Q: The target is a bacterial DUF4160 domain-containing protein. Its sequence: MPVVFEKDGYKFFFYSNDHRPVHVHVRHGDGEAVFDVEDGVELRESQSMKVNELSRAQRLAREHRQLIVEKWYEHLG

The starting nanobody, numbered sequentially along its chain: EVQLVESGGGLVQAGGSLRLSCVASGITISRQTLAWYRQPPGNERDWVATIIRERTDYADSVKGRFTVSRDNAKNTLYLQMNSLEPEDTATYYCWDLSYDIWGQGTLVTVSS

Backbone model:
């Protein structure tokens, strides 16, 4: 499970068998979400995350979108 | 090109209501994370409300008085503001978090 980055208690990572479209998983506490990052940053799905947690995670994903996409192609592409 | 355009601001008496609109072009808002912010005169921009998918959240100062919604057919985000107070006077902005794009704002003035 390659970690892309971690900030403010949010851990962004890939699974080893993930497929397109380019996306990233994030964990915070007991919650998890998936963001599509290929064209902008959009929430795909979530479990056990509040709106303010999802908004923070999405903002972090947007701010680090270039890094996420670069790491995707380095590890999974 | 992606643009957000707010409208519906104006002068209203305390206790009154206003509905703000944010019309999007260049994107389809149905899946976007969208928010309303406001900037009172001489102050910082403050968060008001967020809508993500079907879920909403509000700042404590507006909870129960303001309602955010979207109309996917019109590609428009709304903010219904009820029981307005002079402290609600501000320029209101809509924001698309996914693209980090702001509208130009619409001024709301609440007189006592």
């Amino acid at each position: 499970m390659p970690v892309v980055f971690e900030k403010d208690g949010y851990k962004f990572f890939f699974y080893s068998n993930d497929h397109r479209p380019v996306h990233v998983h994030v964990r915070h506490g007991d919650g998890e979400a998936v963001f599509d990052v290929e064209d902008g940053v959009e929430l795909r799905e979530s479990q056990s995350m509040k709106v303010n947690e999802l908004s923070r995670a999405q903002r972090l994903a947007r701010e680090h979108r270039q890094l996420i996409v670069e790491k995707w192609y380095e590890h999974l592409g | 090109e992606v643009q957000l355009v707010e409208s519906g601001g104006g002068l209203v008496q305390a206790g009154g209501s206003l509905r703000l609109s944010c019309v999007a072009s260049g994107i389809t808002i149905s899946r976007q994370t969208l928010a309303w912010y406001r900037q009172p005169p001489g102050n910082e921009r403050d968060w008001v409300a967020t809508i993500i998918r079907e879920r909403t959240d509000y700042a404590d100062s507006v909870k129960g008085r303001f309602t955010v919604s979207r109309d996917n057919a019109k590609n428009t985000l709304y903010l219904q503001m009820n029981s307005l107070e002079p402290e609600d006077t501000a320029t209101y902005y809509c924001w698309d978090l996914s693209y980090d794009i702001w509208g130009q704002g619409t001024l709301v003035t609440v007189s006592s």

A: All structures and binding changes discussed here are computational predictions, not experimental observations.

Q: Is binding impaired by p.Thr33Ser, in the nanobody's CDR1?

A: Yes, it is predicted to be severely impaired. Thr33 hydrogen-bonds to Gln58, on a target helix, and with serine the model finds no reliable binding arrangement. Serine keeps the hydroxyl and lacks only a methyl group, so the contacts do not explain so large a loss.

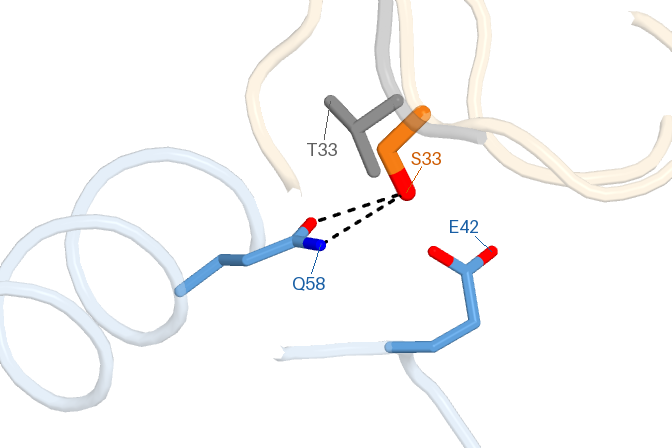
p.Thr33Ser near target Glu42 and Gln58, with the old side chain in gray, the new one in orange and target residues in blue. Each close-up shows one of several predicted models, with close polar atoms joined by dashes; some don't hold up in repeat predictions, and the text doesn't count them.

Q: Is it correct to say that p.Thr28Ser, also in CDR1, outperforms the running best?

A: No, predicted performance is on par. Neither threonine nor serine makes lasting contact with the target here, which probably explains why the methyl group is dispensable. The starting design remains the running best.

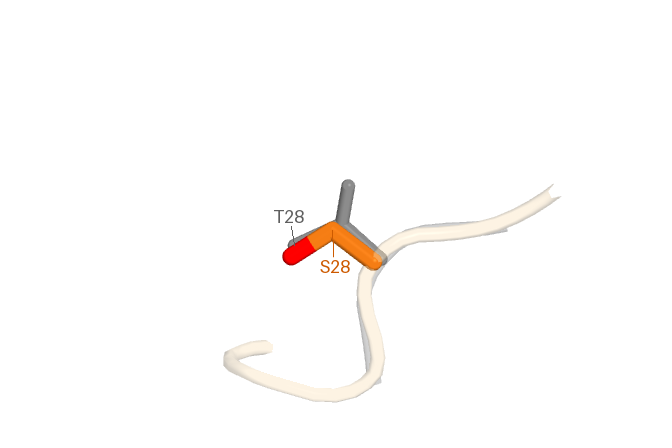
p.Thr28Ser, with no target residue close enough to be drawn.

Q: Does p.Thr50Met, in CDR2, leave binding intact?

A: No, predicted binding falls sharply. Thr50 rests against the target's Val51, whereas the methionine variant has no dependable placement. Methionine is hydrophobic enough to suit a valine, so its extra length may be the difficulty.

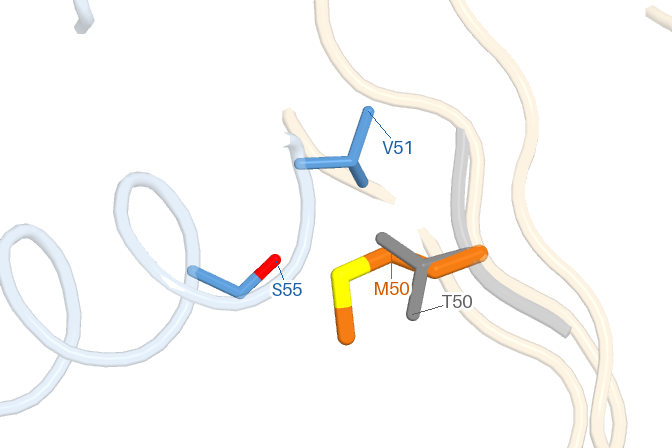
p.Thr50Met overlaid on the earlier design's pose, with target Val51 and Ser55.

Q: Does binding get worse or better with p.Asp57Tyr, in CDR2?

A: Much worse, according to the model. Asp57 also lies against the target's Val51, and with tyrosine the complex cannot be placed with confidence. The mutation adds a bulky ring and removes a negative charge, and either could be responsible.

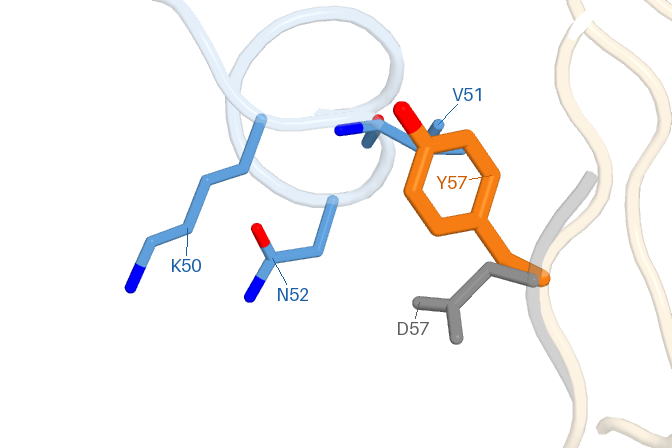
p.Asp57Tyr overlaid on the earlier design's pose, with target Lys50, Val51 and Asn52.

Q: Is binding impaired by p.Asp57His?

A: Yes, the predicted loss is again large. Aspartate's contact with target Val51 gives way to an uncertain arrangement. Histidine is smaller than tyrosine, but both are rings without a negative charge, suggesting that this position prefers something compact, acidic or both.

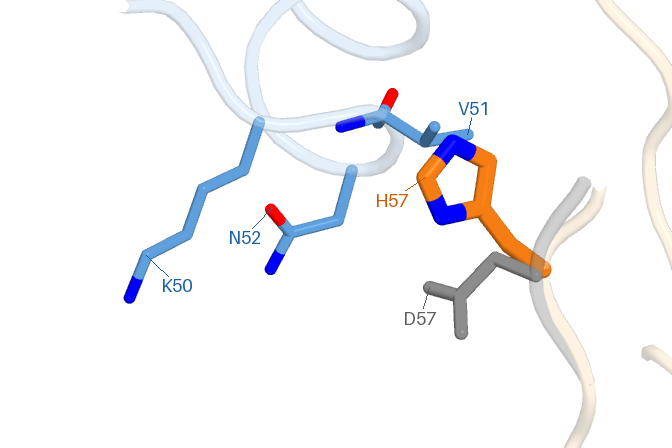
p.Asp57His overlaid on the earlier design's pose, with target Lys50, Val51 and Asn52.

Q: Does the p.Tyr99Ser variant, in CDR3, outperform the running best?

A: No, it is predicted to underperform. Tyr99 only grazes Asp39 and Gly40 in a target loop, yet the serine variant lacks a convincing bound position. Such light contact hardly accounts for the loss; the ring may also help shape CDR3.

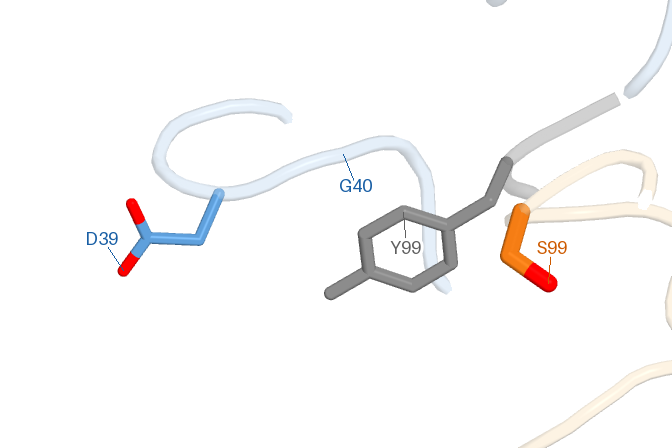
p.Tyr99Ser, with target Asp39 and Gly40.

Q: Does p.Arg53Leu, in CDR2, leave binding intact?

A: Yes, predicted binding is essentially untouched. Arg53 hydrogen-bonds to the backbone of Leu43 and Arg44 on a target strand. Leucine instead makes a nonpolar contact with Leu43, while the nanobody's Gln32 gains a hydrogen bond to target Glu42. These gains may offset the lost bonds, and the mutation is not kept.

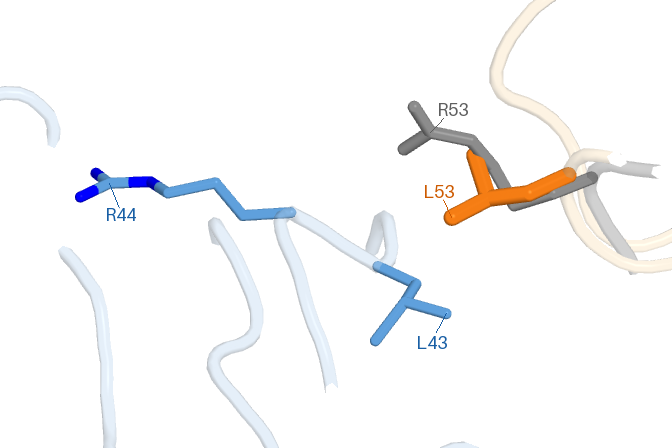
p.Arg53Leu, with target Leu43 and Arg44.

Q: Does binding get worse or better with p.Ser98Asn, in CDR3?

A: Much better, the model predicts. Ser98 hydrogen-bonds to the target's Val41 backbone and to Gln58. Asparagine keeps bonds to both and also nestles against Val41. Its longer, neutral amide probably fills the space between the target's loop and helix more completely while still satisfying their polar groups. This variant becomes the running best.

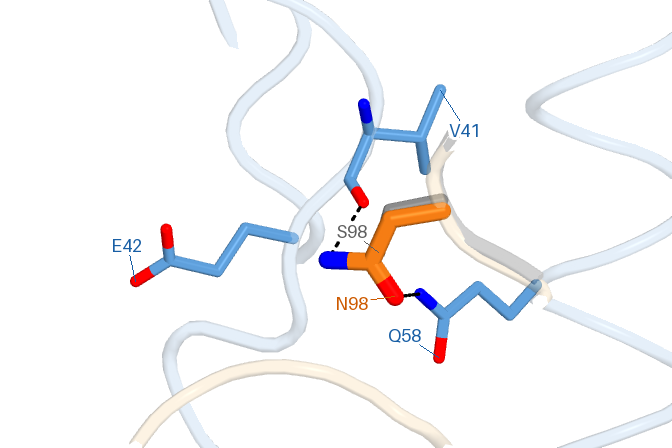
p.Ser98Asn, with target Val41, Glu42 and Gln58.

Q: Is binding impaired by p.Arg31Phe, in CDR1?

A: Yes, heavily, in the prediction. Arg31 lies along the target's Glu42 and forms a salt bridge with it; with phenylalanine, no trustworthy complex emerges. An uncharged ring cannot replace that pairing, so the positive charge is likely important.

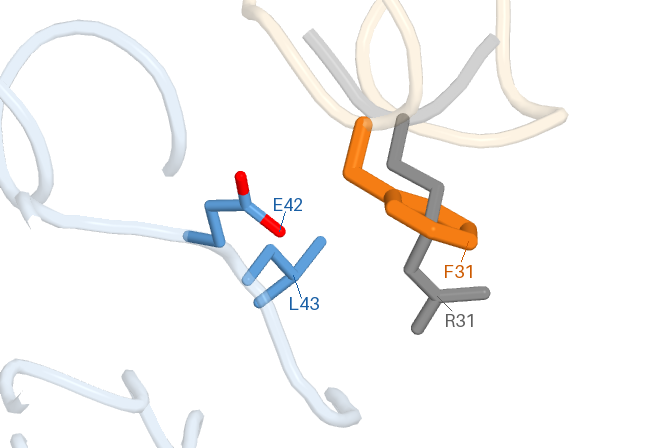
p.Arg31Phe, with target Glu42 and Leu43.

Q: Does p.Thr33Ser, now made alongside Asn98, outperform the running best?

A: Yes, it is predicted to outperform it. Serine retains threonine's hydrogen bond to target Gln58, while the nanobody's Ile52 trades contact with target Leu43 for Ser55. The same mutation is strongly unfavorable in the starting design, which differs only at position 98. Both positions bond to Gln58, so Asn98 may secure an arrangement that the smaller serine suits, though the contacts do not establish this. The running best now carries Ser33 and Asn98.

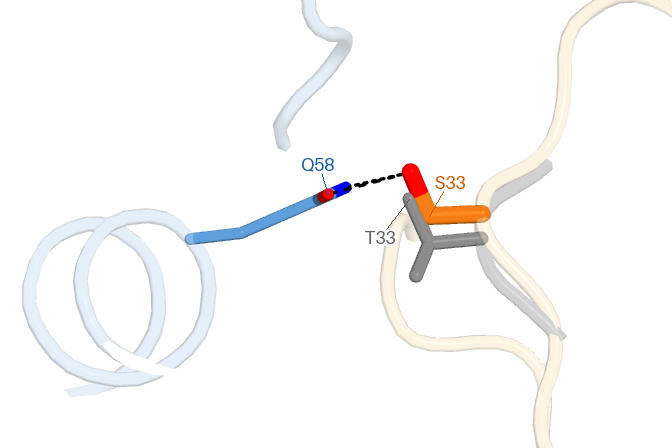
p.Thr33Ser, with target Gln58.

Q: Does p.Asn98Asp leave binding intact?

A: No, it greatly impairs predicted binding. Asn98 touches target Val41, shares a backbone-to-backbone hydrogen bond with it and bonds to Gln58. With aspartate, the model cannot settle on a placement. The two are nearly the same size, which points to chemistry: aspartate lacks the amide's hydrogen-bond donor and brings a negative charge near the target's Glu42.

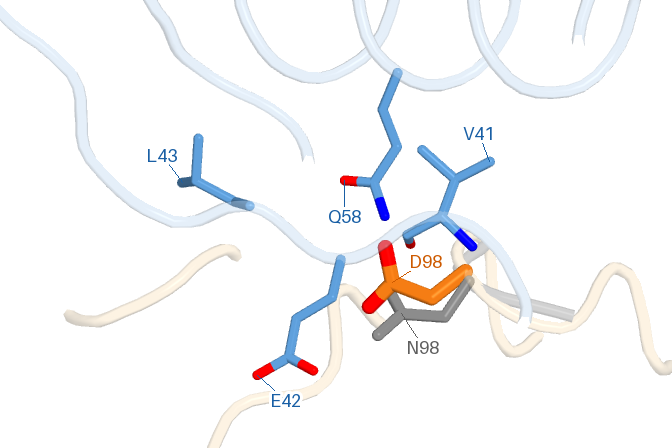
p.Asn98Asp overlaid on the earlier design's pose, with target Val41, Glu42, Leu43 and Gln58.

Q: Does binding get worse or better with p.Trp95Glu, in CDR3?

A: Better, most likely, going by the prediction. Trp95 leans against Arg59 on the target helix, and glutamate replaces that contact with a salt bridge. This arginine appears better served by an opposite charge than by a large aromatic surface. Glu95 joins Ser33 and Asn98 in the running best.

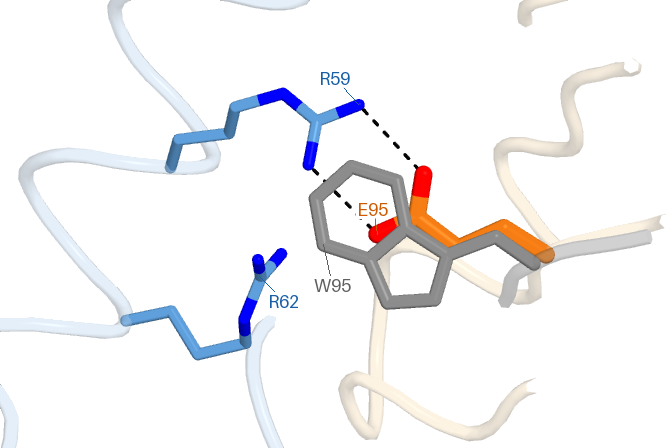
p.Trp95Glu, with target Arg59 and Arg62.

Q: Is binding impaired by p.Asn98His?

A: Yes, the model predicts a steep decline. Histidine keeps the backbone bond and the packing with target Val41, and adds contact with Glu42. However, asparagine's hydrogen bond to Gln58 disappears, and the nanobody's Arg31 no longer packs against Glu42. The ring seems to miss one partner while intruding on a neighbor's.

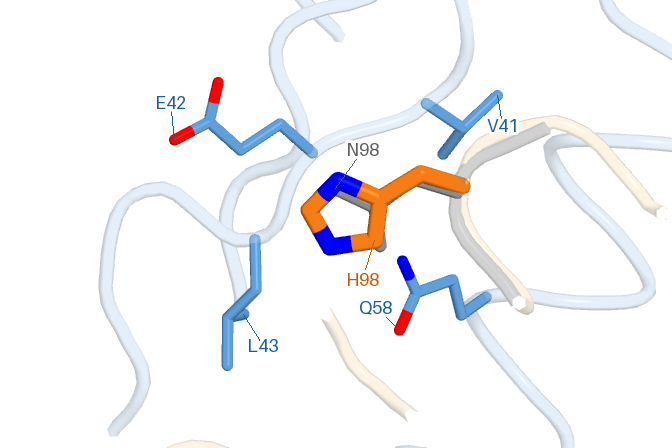
p.Asn98His, with target Val41, Glu42, Leu43 and Gln58.

Q: Does the p.Arg53Lys variant outperform the running best?

A: No, the two are on par in the model. In the running best, Arg53 hydrogen-bonds to the backbone of target Arg44. Lysine bonds to the backbone of Leu43 instead and lies against that residue. Together with the leucine result, this suggests that several ways of touching the strand serve equally well. Arg53 stays.

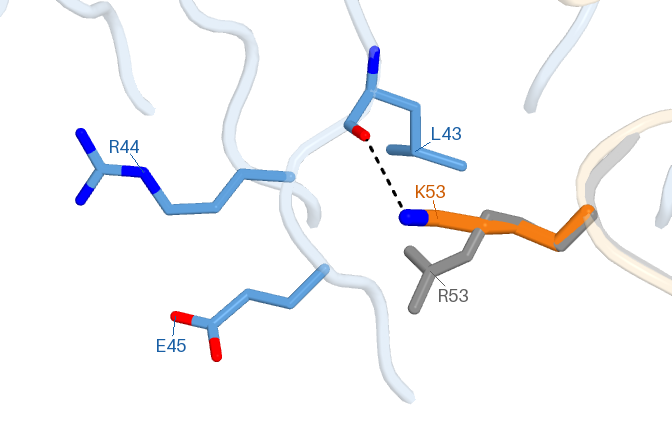
p.Arg53Lys, with target Leu43, Arg44 and Glu45.

Q: Does p.Ser33Tyr leave binding intact?

A: No, predicted binding is far weaker. Ser33 hydrogen-bonds to target Gln58, while the tyrosine variant yields no credible bound structure. Tyrosine has a hydroxyl too, but at the far end of a ring, probably too distant for the same bond and too bulky for the space.

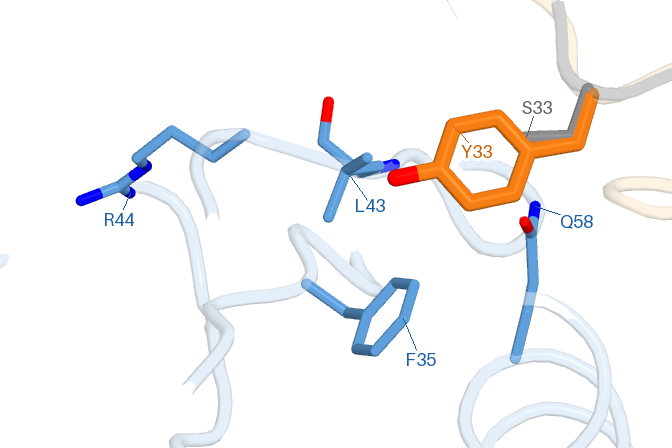
p.Ser33Tyr overlaid on the earlier design's pose, with target Phe35, Leu43, Arg44 and Gln58.

Q: Does binding get worse or better with p.Arg55Met, in CDR2?

A: Most likely neither; the predictions are similar. Arg55 hydrogen-bonds to the backbone of target Met49 and touches Val51. Methionine loses the bond but contacts both Val51 and Leu54, so added hydrophobic packing plausibly compensates. Arg55 is retained.

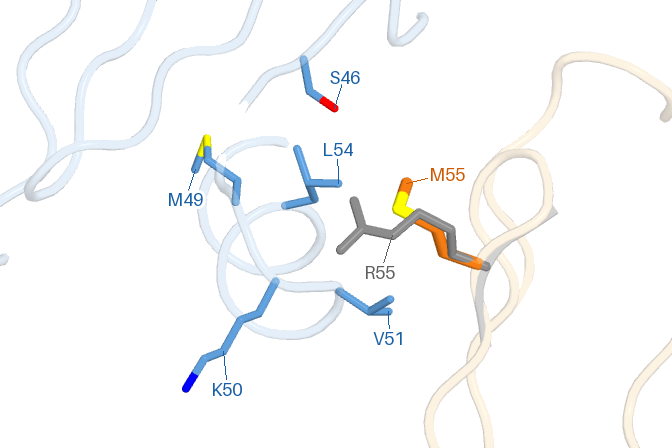
p.Arg55Met, with target Ser46, Met49, Lys50, Val51 and Leu54.

Q: Is binding impaired by p.Thr50Arg?

A: Yes, and the predicted loss is large. Arginine keeps threonine's contact with target Val51 and also reaches Ser55, but its charge gains no salt bridge. As with methionine, a long side chain seems to fit poorly here, even though this one touches more of the target.

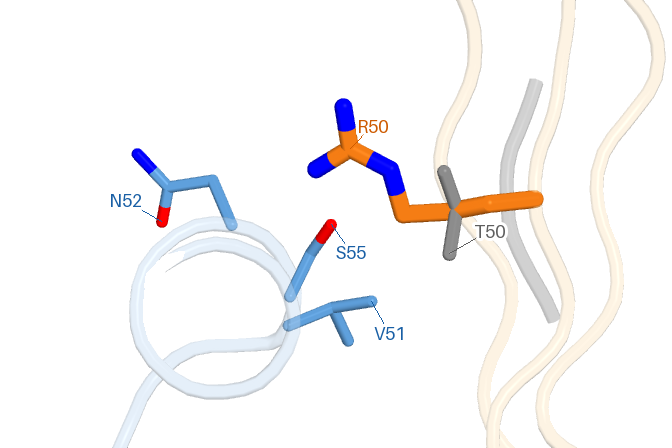
p.Thr50Arg, with target Val51, Asn52 and Ser55.

Q: Which design comes out best overall?

A: The one combining p.Thr33Ser, p.Trp95Glu and p.Ser98Asn. It is predicted to bind far better than the starting nanobody, and its interface is modelled with confidence. It also shows hydrogen bonds from framework Tyr37 to target Arg59 and from Tyr99 to target Asp39, neither attributable to a single mutation.

Its sequence: EVQLVESGGGLVQAGGSLRLSCVASGITISRQSLAWYRQPPGNERDWVATIIRERTDYADSVKGRFTVSRDNAKNTLYLQMNSLEPEDTATYYCEDLNYDIWGQGTLVTVSS

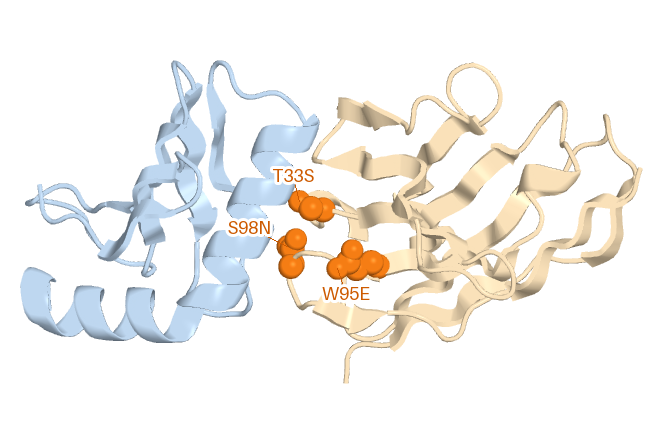
The whole final complex, with the target in pale blue, the nanobody in pale orange and side chains that differ from the start as orange spheres.

Q: What does this target want from a binder?

A: The predictions favor compact, polar side chains around the target's Gln58. Asparagine does best at nanobody position 98, linking Gln58 with Val41, and serine suits position 33, but only in the variants that already have Asn98. Aspartate or histidine at 98 and tyrosine at 33 are best avoided.

They also favor complementary charges: the nanobody's Arg31 against target Glu42, and Glu95 against Arg59. Asp100 pairs similarly with target Arg62, although no variant tests it.

Around the target's Val51, the model prefers the short Thr50 and Asp57, and disfavors long side chains at 50 and rings at 57. The nanobody's Ile52 and Leu97, also untested, supply hydrophobic packing along that helix, and Tyr99 is preferred over serine beside the target's Asp39 loop. Positions 28, 53 and 55 tolerate the substitutions tried, with no predicted gain.